# Predicted effects of point mutations in a three-helix minibinder against a DUF305 domain-containing protein

## Sequences and site

The target is a DUF305 domain-containing protein from Comamonadaceae, possibly one domain of a longer chain. The binder is a 79-residue minibinder with three helices.

Target sequence: MSTPTCTASNAAYAQANAKMHQDMAVPLTGDADVDFLAGMIPHHQGAVDMAEVVLKYGKDPKVKKLAQDIVAAQKKEIAIMQAWLAEKKASK

Starting binder sequence: SEARREMRRMVARYVKGYEGYSEALLEAIKDEDRFMARALKEAAGGKDDPDLEFLIAMWEDYAELKQRLLERKRRERAQ

Computed backbone of the complex, before any changes:
């Protein structure tokens, strides 16, 4: 998804956005814990993907440092949530 | 701004996938969207960067979409 006025970074943000929303729009199971984790994981991955676009195209060192910190922190949270989701599925 | 409007149109087709989310989940992801926008604004320090402004606007639009859905769900429960 791009527009005629988008820069390369704006096109990359739009692509990451489209993927994030697509991944979040999966069928719900009806288990509130599982559904919370299943929605939060792709939301976090979208934030990581967009921060990586900042790292590729960004010029401001302060903003790039924030992007690096976001990638590191959000990846840790994804790993935790993936482990919790696996525990929930195994207990069934 | 034209790019922002185009983005909103594209995102709207995914709104149906969020309609089944609990209010707690919607609120949590909305709050994260707002945090991302605020953090980026603070790091930029008020500098005008059109690419960064596009990203900030995307996070703000995500939050507003979820806020509108939350408000609709709350109205429906109040009936």
């Amino acid at each position: 998804m791009s527009t005629p006025t988008c820069t390369a970074s704006n096109a990359a943000y739009a692509q990451a956005n489209a993927k994030m929303h697509q991944d979040m729009a999966v069928p719900l199971t009806g288990d509130a814990d599982v559904d919370f984790l299943a929605g939060m994981i792709p939301h976090h991955q979208g934030a990581v993907d967009m921060a990586e676009v900042v790292l590729k195209y960004g010029k401001d060192p302060k903003v790039k440092k924030l992007a690096q910190d976001i990638v590191a922190a959000q990846k840790k949270e994804i790993a935790i949530m993936q482990a919790w989701l696996a525990e929930k599925k195994a207990s069934k | 701004s034209e790019a922002r409007r185009e983005m909103r149109r594209m995102v709207a087709r995914y709104v149906k996938g969020y309609e089944g989310y609990s209010e707690a989940l919607l609120e949590a992801i909305k709050d994260e969207d707002r945090f991302m926008a605020r953090a980026l604004k603070e790091a930029a320090g008020g500098k005008d960067d059109p690419d960064l402004e596009f990203l900030i606007a995307m996070w703000e639009d995500y939050a507003e979409l979820k806020q509108r859905l939350l408000e609709r769900k709350r109205r429906e429960r109040a009936q």

Every structure and every change in binding described here was computed by a model, not measured; the effects are plausible but unverified, and whether any of these designs really binds is unknown.

The binder covers a mostly helical surface of the target, rich in histidine and methionine. Its helix 1 places Y14 and Y18 near target H21 and M24. Helix 2 runs past target F36, M40 and H43 towards L66 and I70, using L25, I29, E32, D33, M36 and L40. Helix 3 places F54, L55, M58, W59 and Y62 along target N10, Y13, N17, A47 and M50, while L52 meets V63 and D51 hydrogen-bonds to T7 and S9.

Each step below changed one binder residue in the parent, the best design up to that point. A mutation was carried forward only if predicted binding improved; otherwise the next step returned to the same parent.

## E32L

Replacing E32, in binder helix 2, with leucine gave weaker predicted binding than the parent. The glutamate had packed against target H43, with target E77, of like charge, close by. Leucine removed that repulsion, yet the model no longer settled on a reliable placement. One possible reason is that a greasy side chain suits the polar histidine less well than glutamate does.

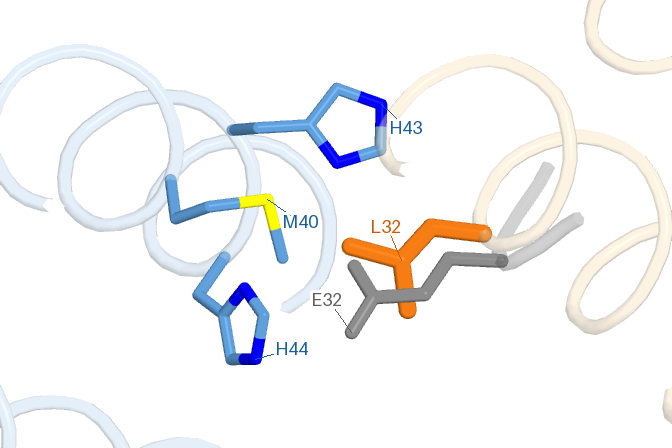
Close-up of E32L with target residues M40, H43 and H44; the old side chain is gray, the new one orange and the target's residues blue. Here and below, any dashes link polar atoms that lie close in one sampled model; the text counts only contacts that most of the models share.

## L52Y

With tyrosine in place of L52, in binder helix 3, predicted binding was weaker. The leucine had packed on target V63, a small hydrophobic contact. Tyrosine is larger and carries a hydroxyl group, so it may have fitted poorly beside the valine. The variant's pose was too uncertain to show what the new ring touched.

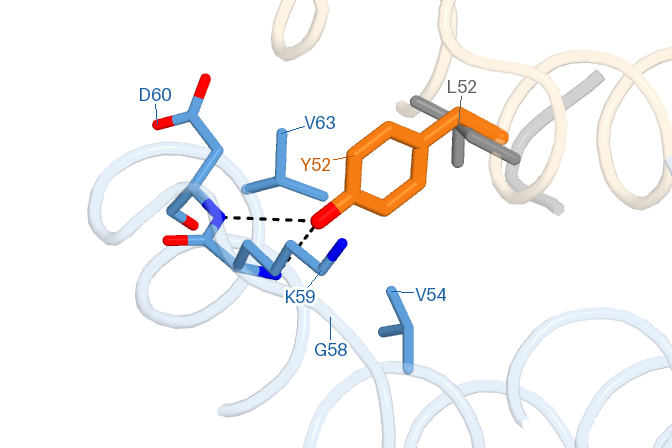
Close-up of L52Y with target residues V54, G58, K59, D60 and V63.

## D33M

D33, in binder helix 2, became methionine, and predicted binding weakened. In the parent, the aspartate hydrogen-bonded to target H43. Methionine cannot replace a carboxylate in that role, and the loss of this polar contact probably contributed. No dependable arrangement was predicted for the variant.

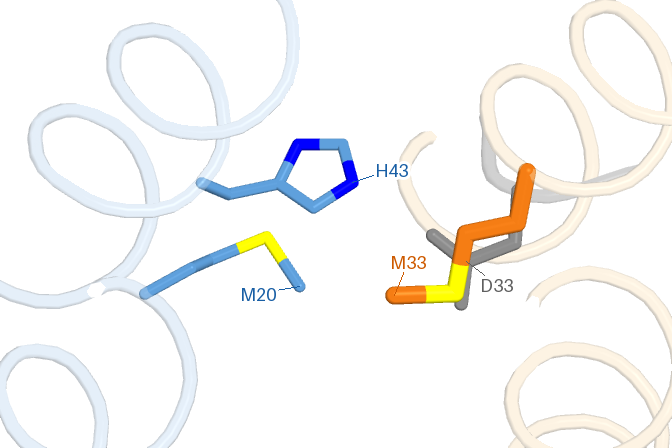
Close-up of D33M with target residues M20 and H43.

## I29D

Changing I29, in the middle of binder helix 2, to aspartate made predicted binding weaker. The isoleucine had packed on target M24, M40 and H43. Aspartate is shorter and charged, and it likely gave up the hydrophobic contact with the two methionines. The model was unsure how this variant would sit on the target.

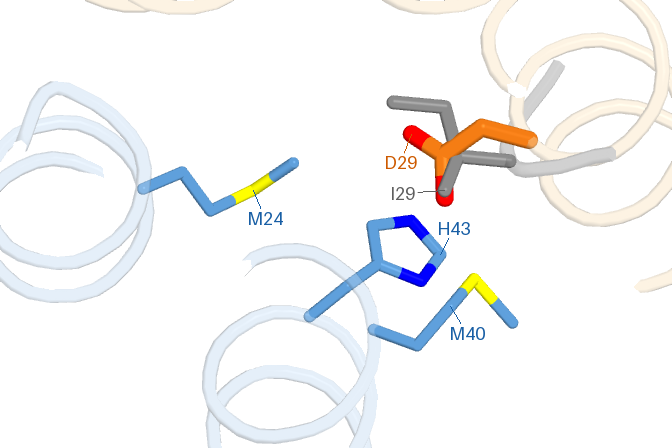
Close-up of I29D, the variant laid onto the earlier design's pose, with target residues M24, M40 and H43.

## F54T

Threonine at position 54, in binder helix 3, gave weaker predicted binding than the parent's phenylalanine. F54 had packed on target N10 and Y13. Threonine is much smaller and has no aromatic ring, so it could probably not cover the same surface. Its own contacts could not be read with confidence.

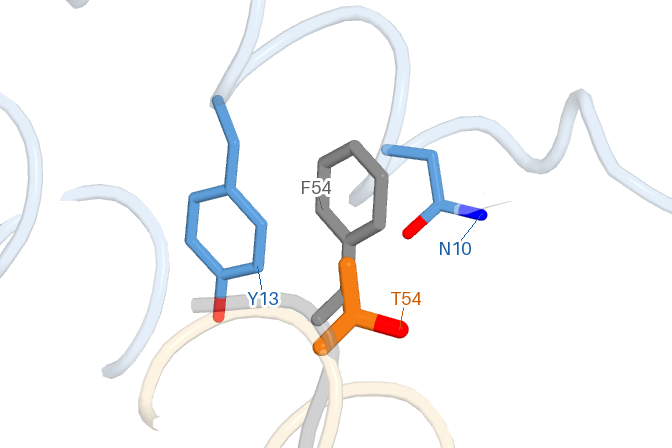
Close-up of F54T with target residues N10 and Y13.

## L55R

L55, in binder helix 3, was mutated to arginine, and predicted binding was weaker. The leucine had packed against target Y13 and M50. Arginine brought a long, positively charged side chain to a largely hydrophobic contact, which is a likely source of the loss. The predicted complex was no longer well defined.

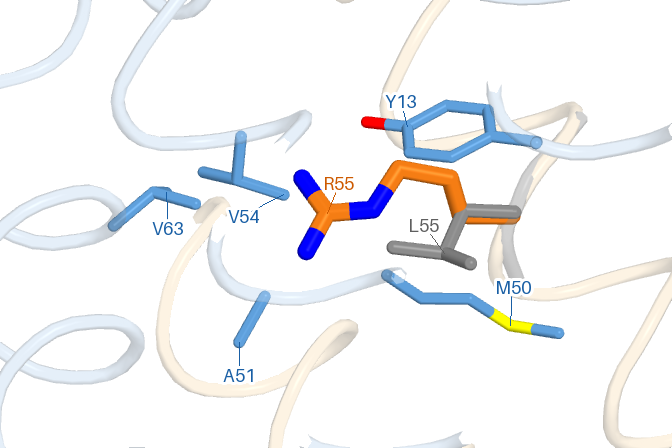
Close-up of L55R, the variant laid onto the earlier design's pose, with target residues Y13, M50, A51, V54 and V63.

## E6A

Alanine in place of E6, near the start of binder helix 1, weakened predicted binding. E6 had made no lasting contact with the target in the parent, so the interface does not explain this result. The variant also lacked a trustworthy pose, leaving the cause open.

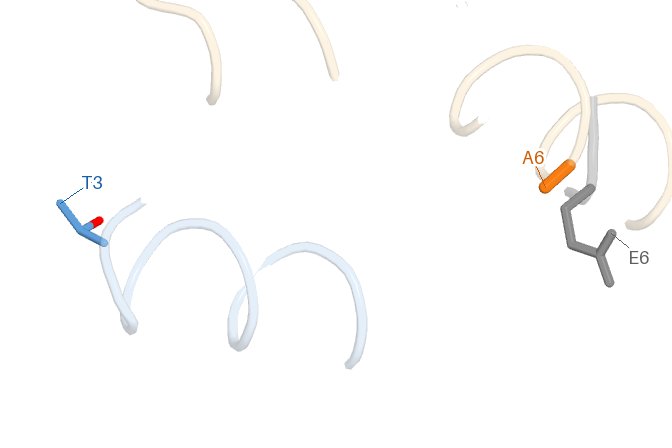
Close-up of E6A with target residue T3.

## L52Q

This step returned to L52, in binder helix 3, this time with glutamine, and predicted binding was again weaker than the parent's. The contact at stake was the same packing on target V63. Glutamine is closer to leucine in size than tyrosine is, but its end is polar, which probably suits a valine poorly. Where it would settle remained unclear.

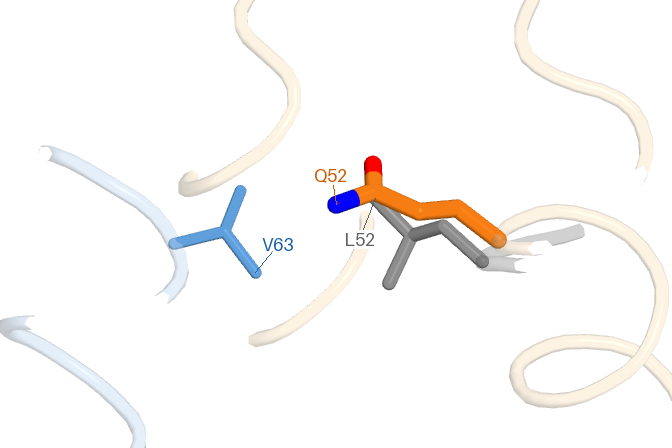
Close-up of L52Q, the variant laid onto the earlier design's pose, with target residue V63.

## G17V

G17, in binder helix 1, was changed to valine, and predicted binding was stronger. The glycine had made no steady contact with the target. Valine packed on target M24 and A25, while I29 of the binder lost its packing on target M40. The added hydrophobic side chain probably outweighed that loss. V17 was carried forward, and this design became the parent.

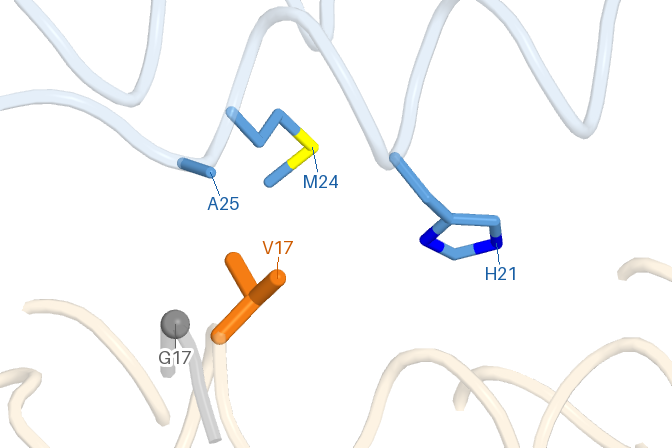
Close-up of G17V with target residues H21, M24 and A25.

## Y14F

In the new parent, Y14, in binder helix 1, was changed to phenylalanine, and predicted binding was far weaker. The tyrosine had packed on target A18 and H21. Phenylalanine keeps the ring and loses only the hydroxyl, so that group appears to matter. Still, no hydrogen bond from Y14 was seen in the parent, so the contacts do not account for the size of the effect.

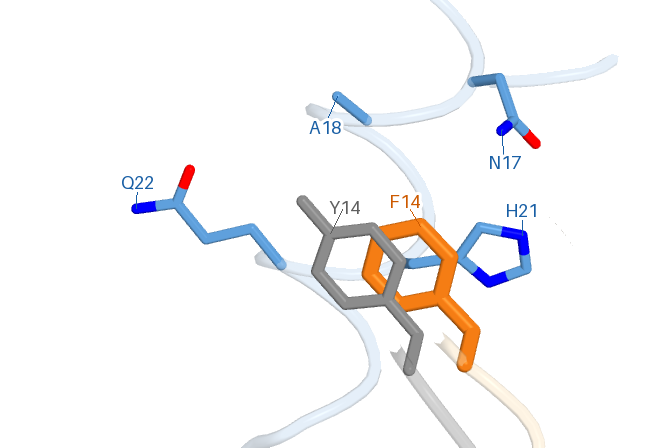
Close-up of Y14F with target residues N17, A18, H21 and Q22.

## Y18W

Tryptophan replaced Y18, one helical turn further along binder helix 1, and predicted binding was far weaker. Y18 had hydrogen-bonded to target H21 and packed on both H21 and M24. Tryptophan is aromatic too, but bulkier and without tyrosine's hydroxyl, so it may have lost the bond, the fit or both. The model gave no firm placement that would separate these possibilities.

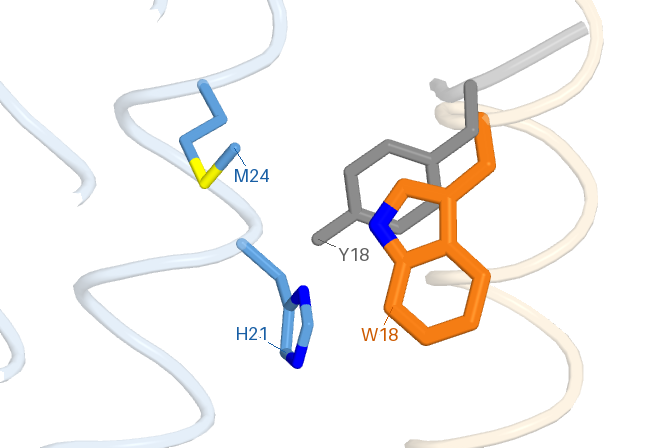
Close-up of Y18W, the variant laid onto the earlier design's pose, with target residues H21 and M24.

## F54L

At F54, in binder helix 3, leucine took the place of phenylalanine, and predicted binding was weaker. The parent's ring had packed on target N10 and Y13. Leucine is hydrophobic, unlike the threonine tried earlier, but it too is smaller and lacks a ring. The shared outcome suggests that the aromatic side chain itself is useful here.

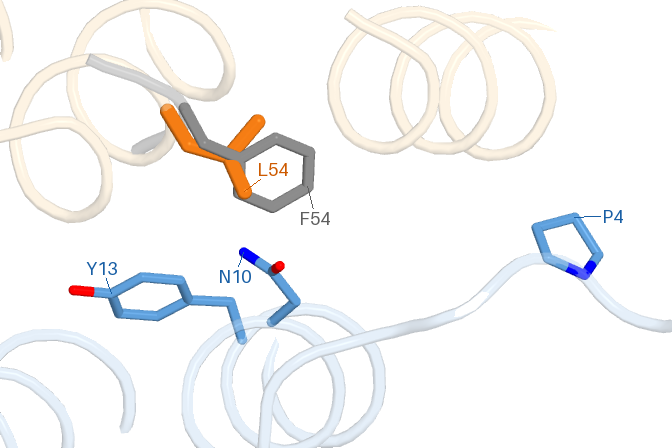
Close-up of F54L with target residues P4, N10 and Y13.

## E32L in the V17 parent

E32L was tried again, now with V17 present, and predicted binding was far weaker than the parent's. Here E32, in binder helix 2, had packed on target M40 as well as H43, with E77 still nearby. As before, losing the glutamate cost more than relief from the like charge could return, perhaps because leucine has no polar group to offer the histidine. The modelled pose was again unreliable.

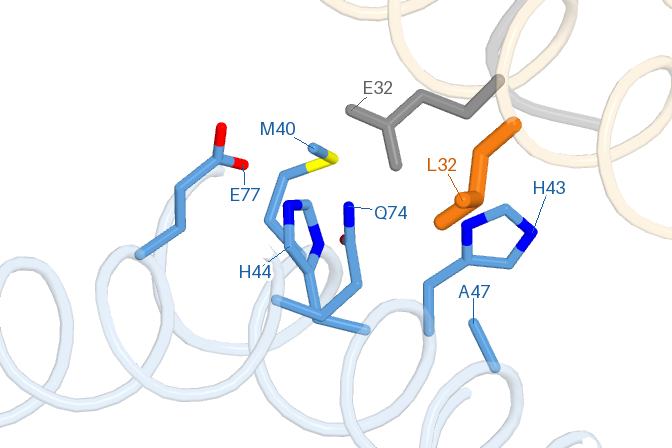
Close-up of E32L with target residues M40, H43, H44, A47, Q74 and E77.

## Y14L

Leucine at position 14, in binder helix 1, left predicted binding far weaker than the parent's. The tyrosine it replaced had packed on target A18 and H21. Leucine lacks both the ring and the hydroxyl. Since Y14F had kept the ring and also fared far worse, losing the ring cannot be the whole explanation.

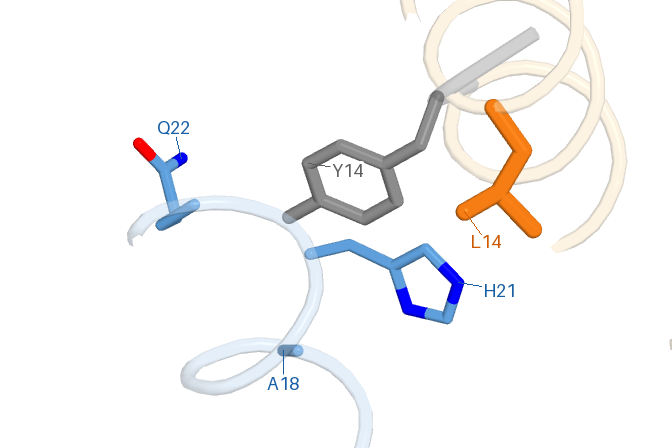
Close-up of Y14L with target residues A18, H21 and Q22.

## M58K

M58, in binder helix 3, became lysine, and predicted binding was far weaker. In the parent the methionine had packed on target N17 and M50. Lysine has a similar length but ends in a positive charge, which is probably unfavorable against M50. The prediction did not converge on a clear interface.

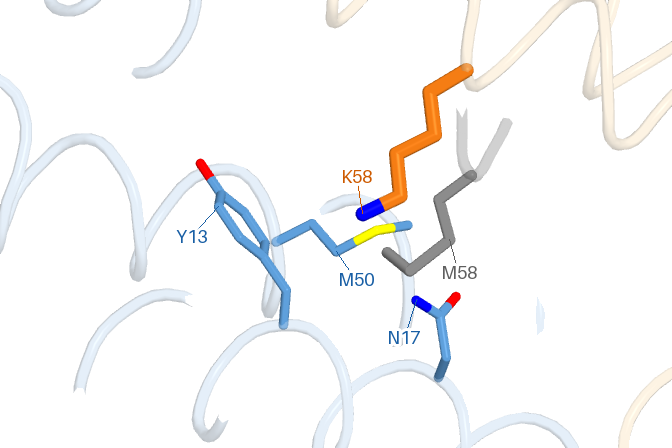
Close-up of M58K with target residues Y13, N17 and M50.

## I29M

Methionine replaced I29, in binder helix 2, and predicted binding was far stronger. The isoleucine had packed on target M24 and H43. Methionine kept both and added G39 and M40, possibly because its longer, flexible side chain reaches further. Nearby, A28 gained packing on target M40 and E32 gained a hydrogen bond to target Q74, while V17 lost its contact with A25. M29 was carried forward alongside V17 in the new parent.

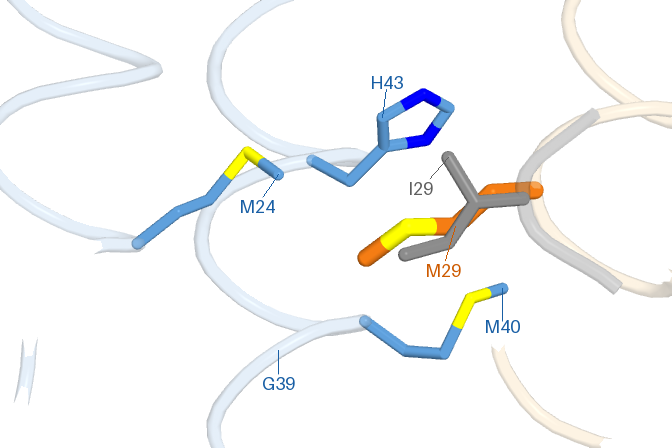
Close-up of I29M with target residues M24, G39, M40 and H43.

## Y62D

Y62, near the end of binder helix 3, was changed to aspartate, and predicted binding was weaker. The tyrosine had hydrogen-bonded to target N17 and packed on N17 and H21. This variant did have a clear pose: D62 hydrogen-bonded to both N17 and H21, but the packing was gone. Elsewhere, M10, V11 and Y14 gained contacts with target A18, H21 and Q22 respectively, while V17 lost M24 and M29 lost G39 and M40. Losing the large aromatic surface probably cost more than the extra hydrogen bond returned.

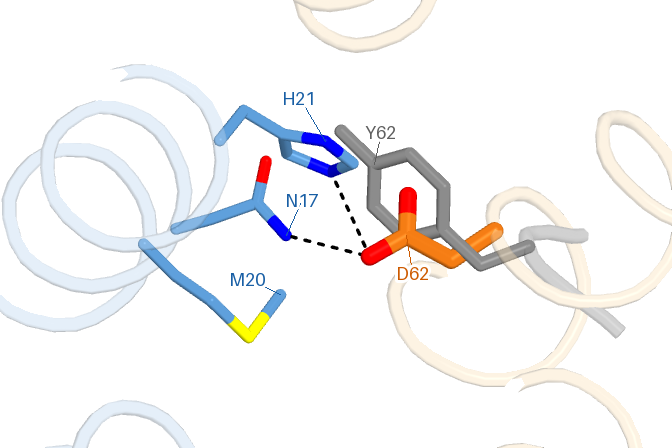
Close-up of Y62D with target residues N17, M20 and H21.

## Final design

The best design overall carries G17V and I29M, and its predicted binding is far stronger than the starting design's.

Final binder sequence: SEARREMRRMVARYVKVYEGYSEALLEAMKDEDRFMARALKEAAGGKDDPDLEFLIAMWEDYAELKQRLLERKRRERAQ

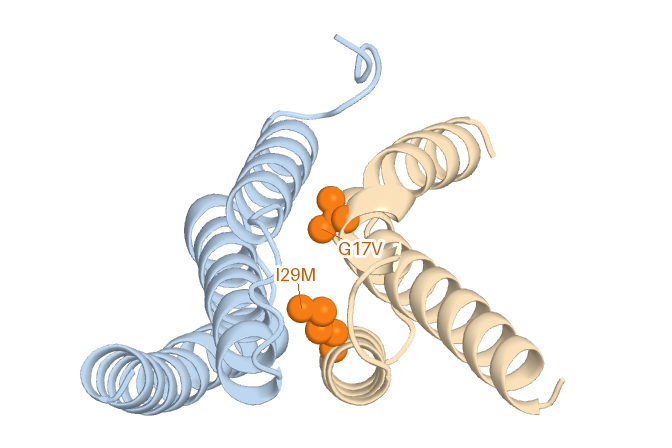
The whole final complex, with the target in pale blue, the binder in pale orange and the side chains that differ from the start as orange spheres.

## What this target wants from a binder

The predictions favor a binder that meets the target's methionines with hydrophobic side chains and its histidines with polar or aromatic ones.

On helix 1, tyrosine is preferred at 14 and 18, around target H21. Even the small change to phenylalanine at 14 was costly, for reasons the contacts leave unclear. Valine at 17 is favored over glycine, adding packing near target M24.

On helix 2, position 29 calls for a hydrophobic side chain. Methionine was much better than isoleucine in the V17 background, the only one in which it was tried, and aspartate was worse in the original. Acidic residues are favored at 32 and 33, close to target H43. In the final model E32 hydrogen-bonds to H43, H44 and Q74 despite nearby E77, so a like charge in the neighborhood is not reason enough to remove it.

On helix 3, the predictions favor leucine at 52, against target V63, over either a larger aromatic or a polar residue. An aromatic residue suits 54, beside N10 and Y13, and tyrosine is preferred to aspartate at 62, where packing on N17 and H21 seems to matter as well as hydrogen bonding. Uncharged, hydrophobic side chains are the better choice at 55 and 58, near M50.

The main things to avoid are charges placed against the methionine-rich surface and the loss of aromatic rings at 54 and 62. Most positions saw only one or two replacements, and many weaker variants had no clear pose, so these preferences are firmer than the reasons offered for them. E6 is a further caution: a residue without a visible target contact may still matter to the prediction.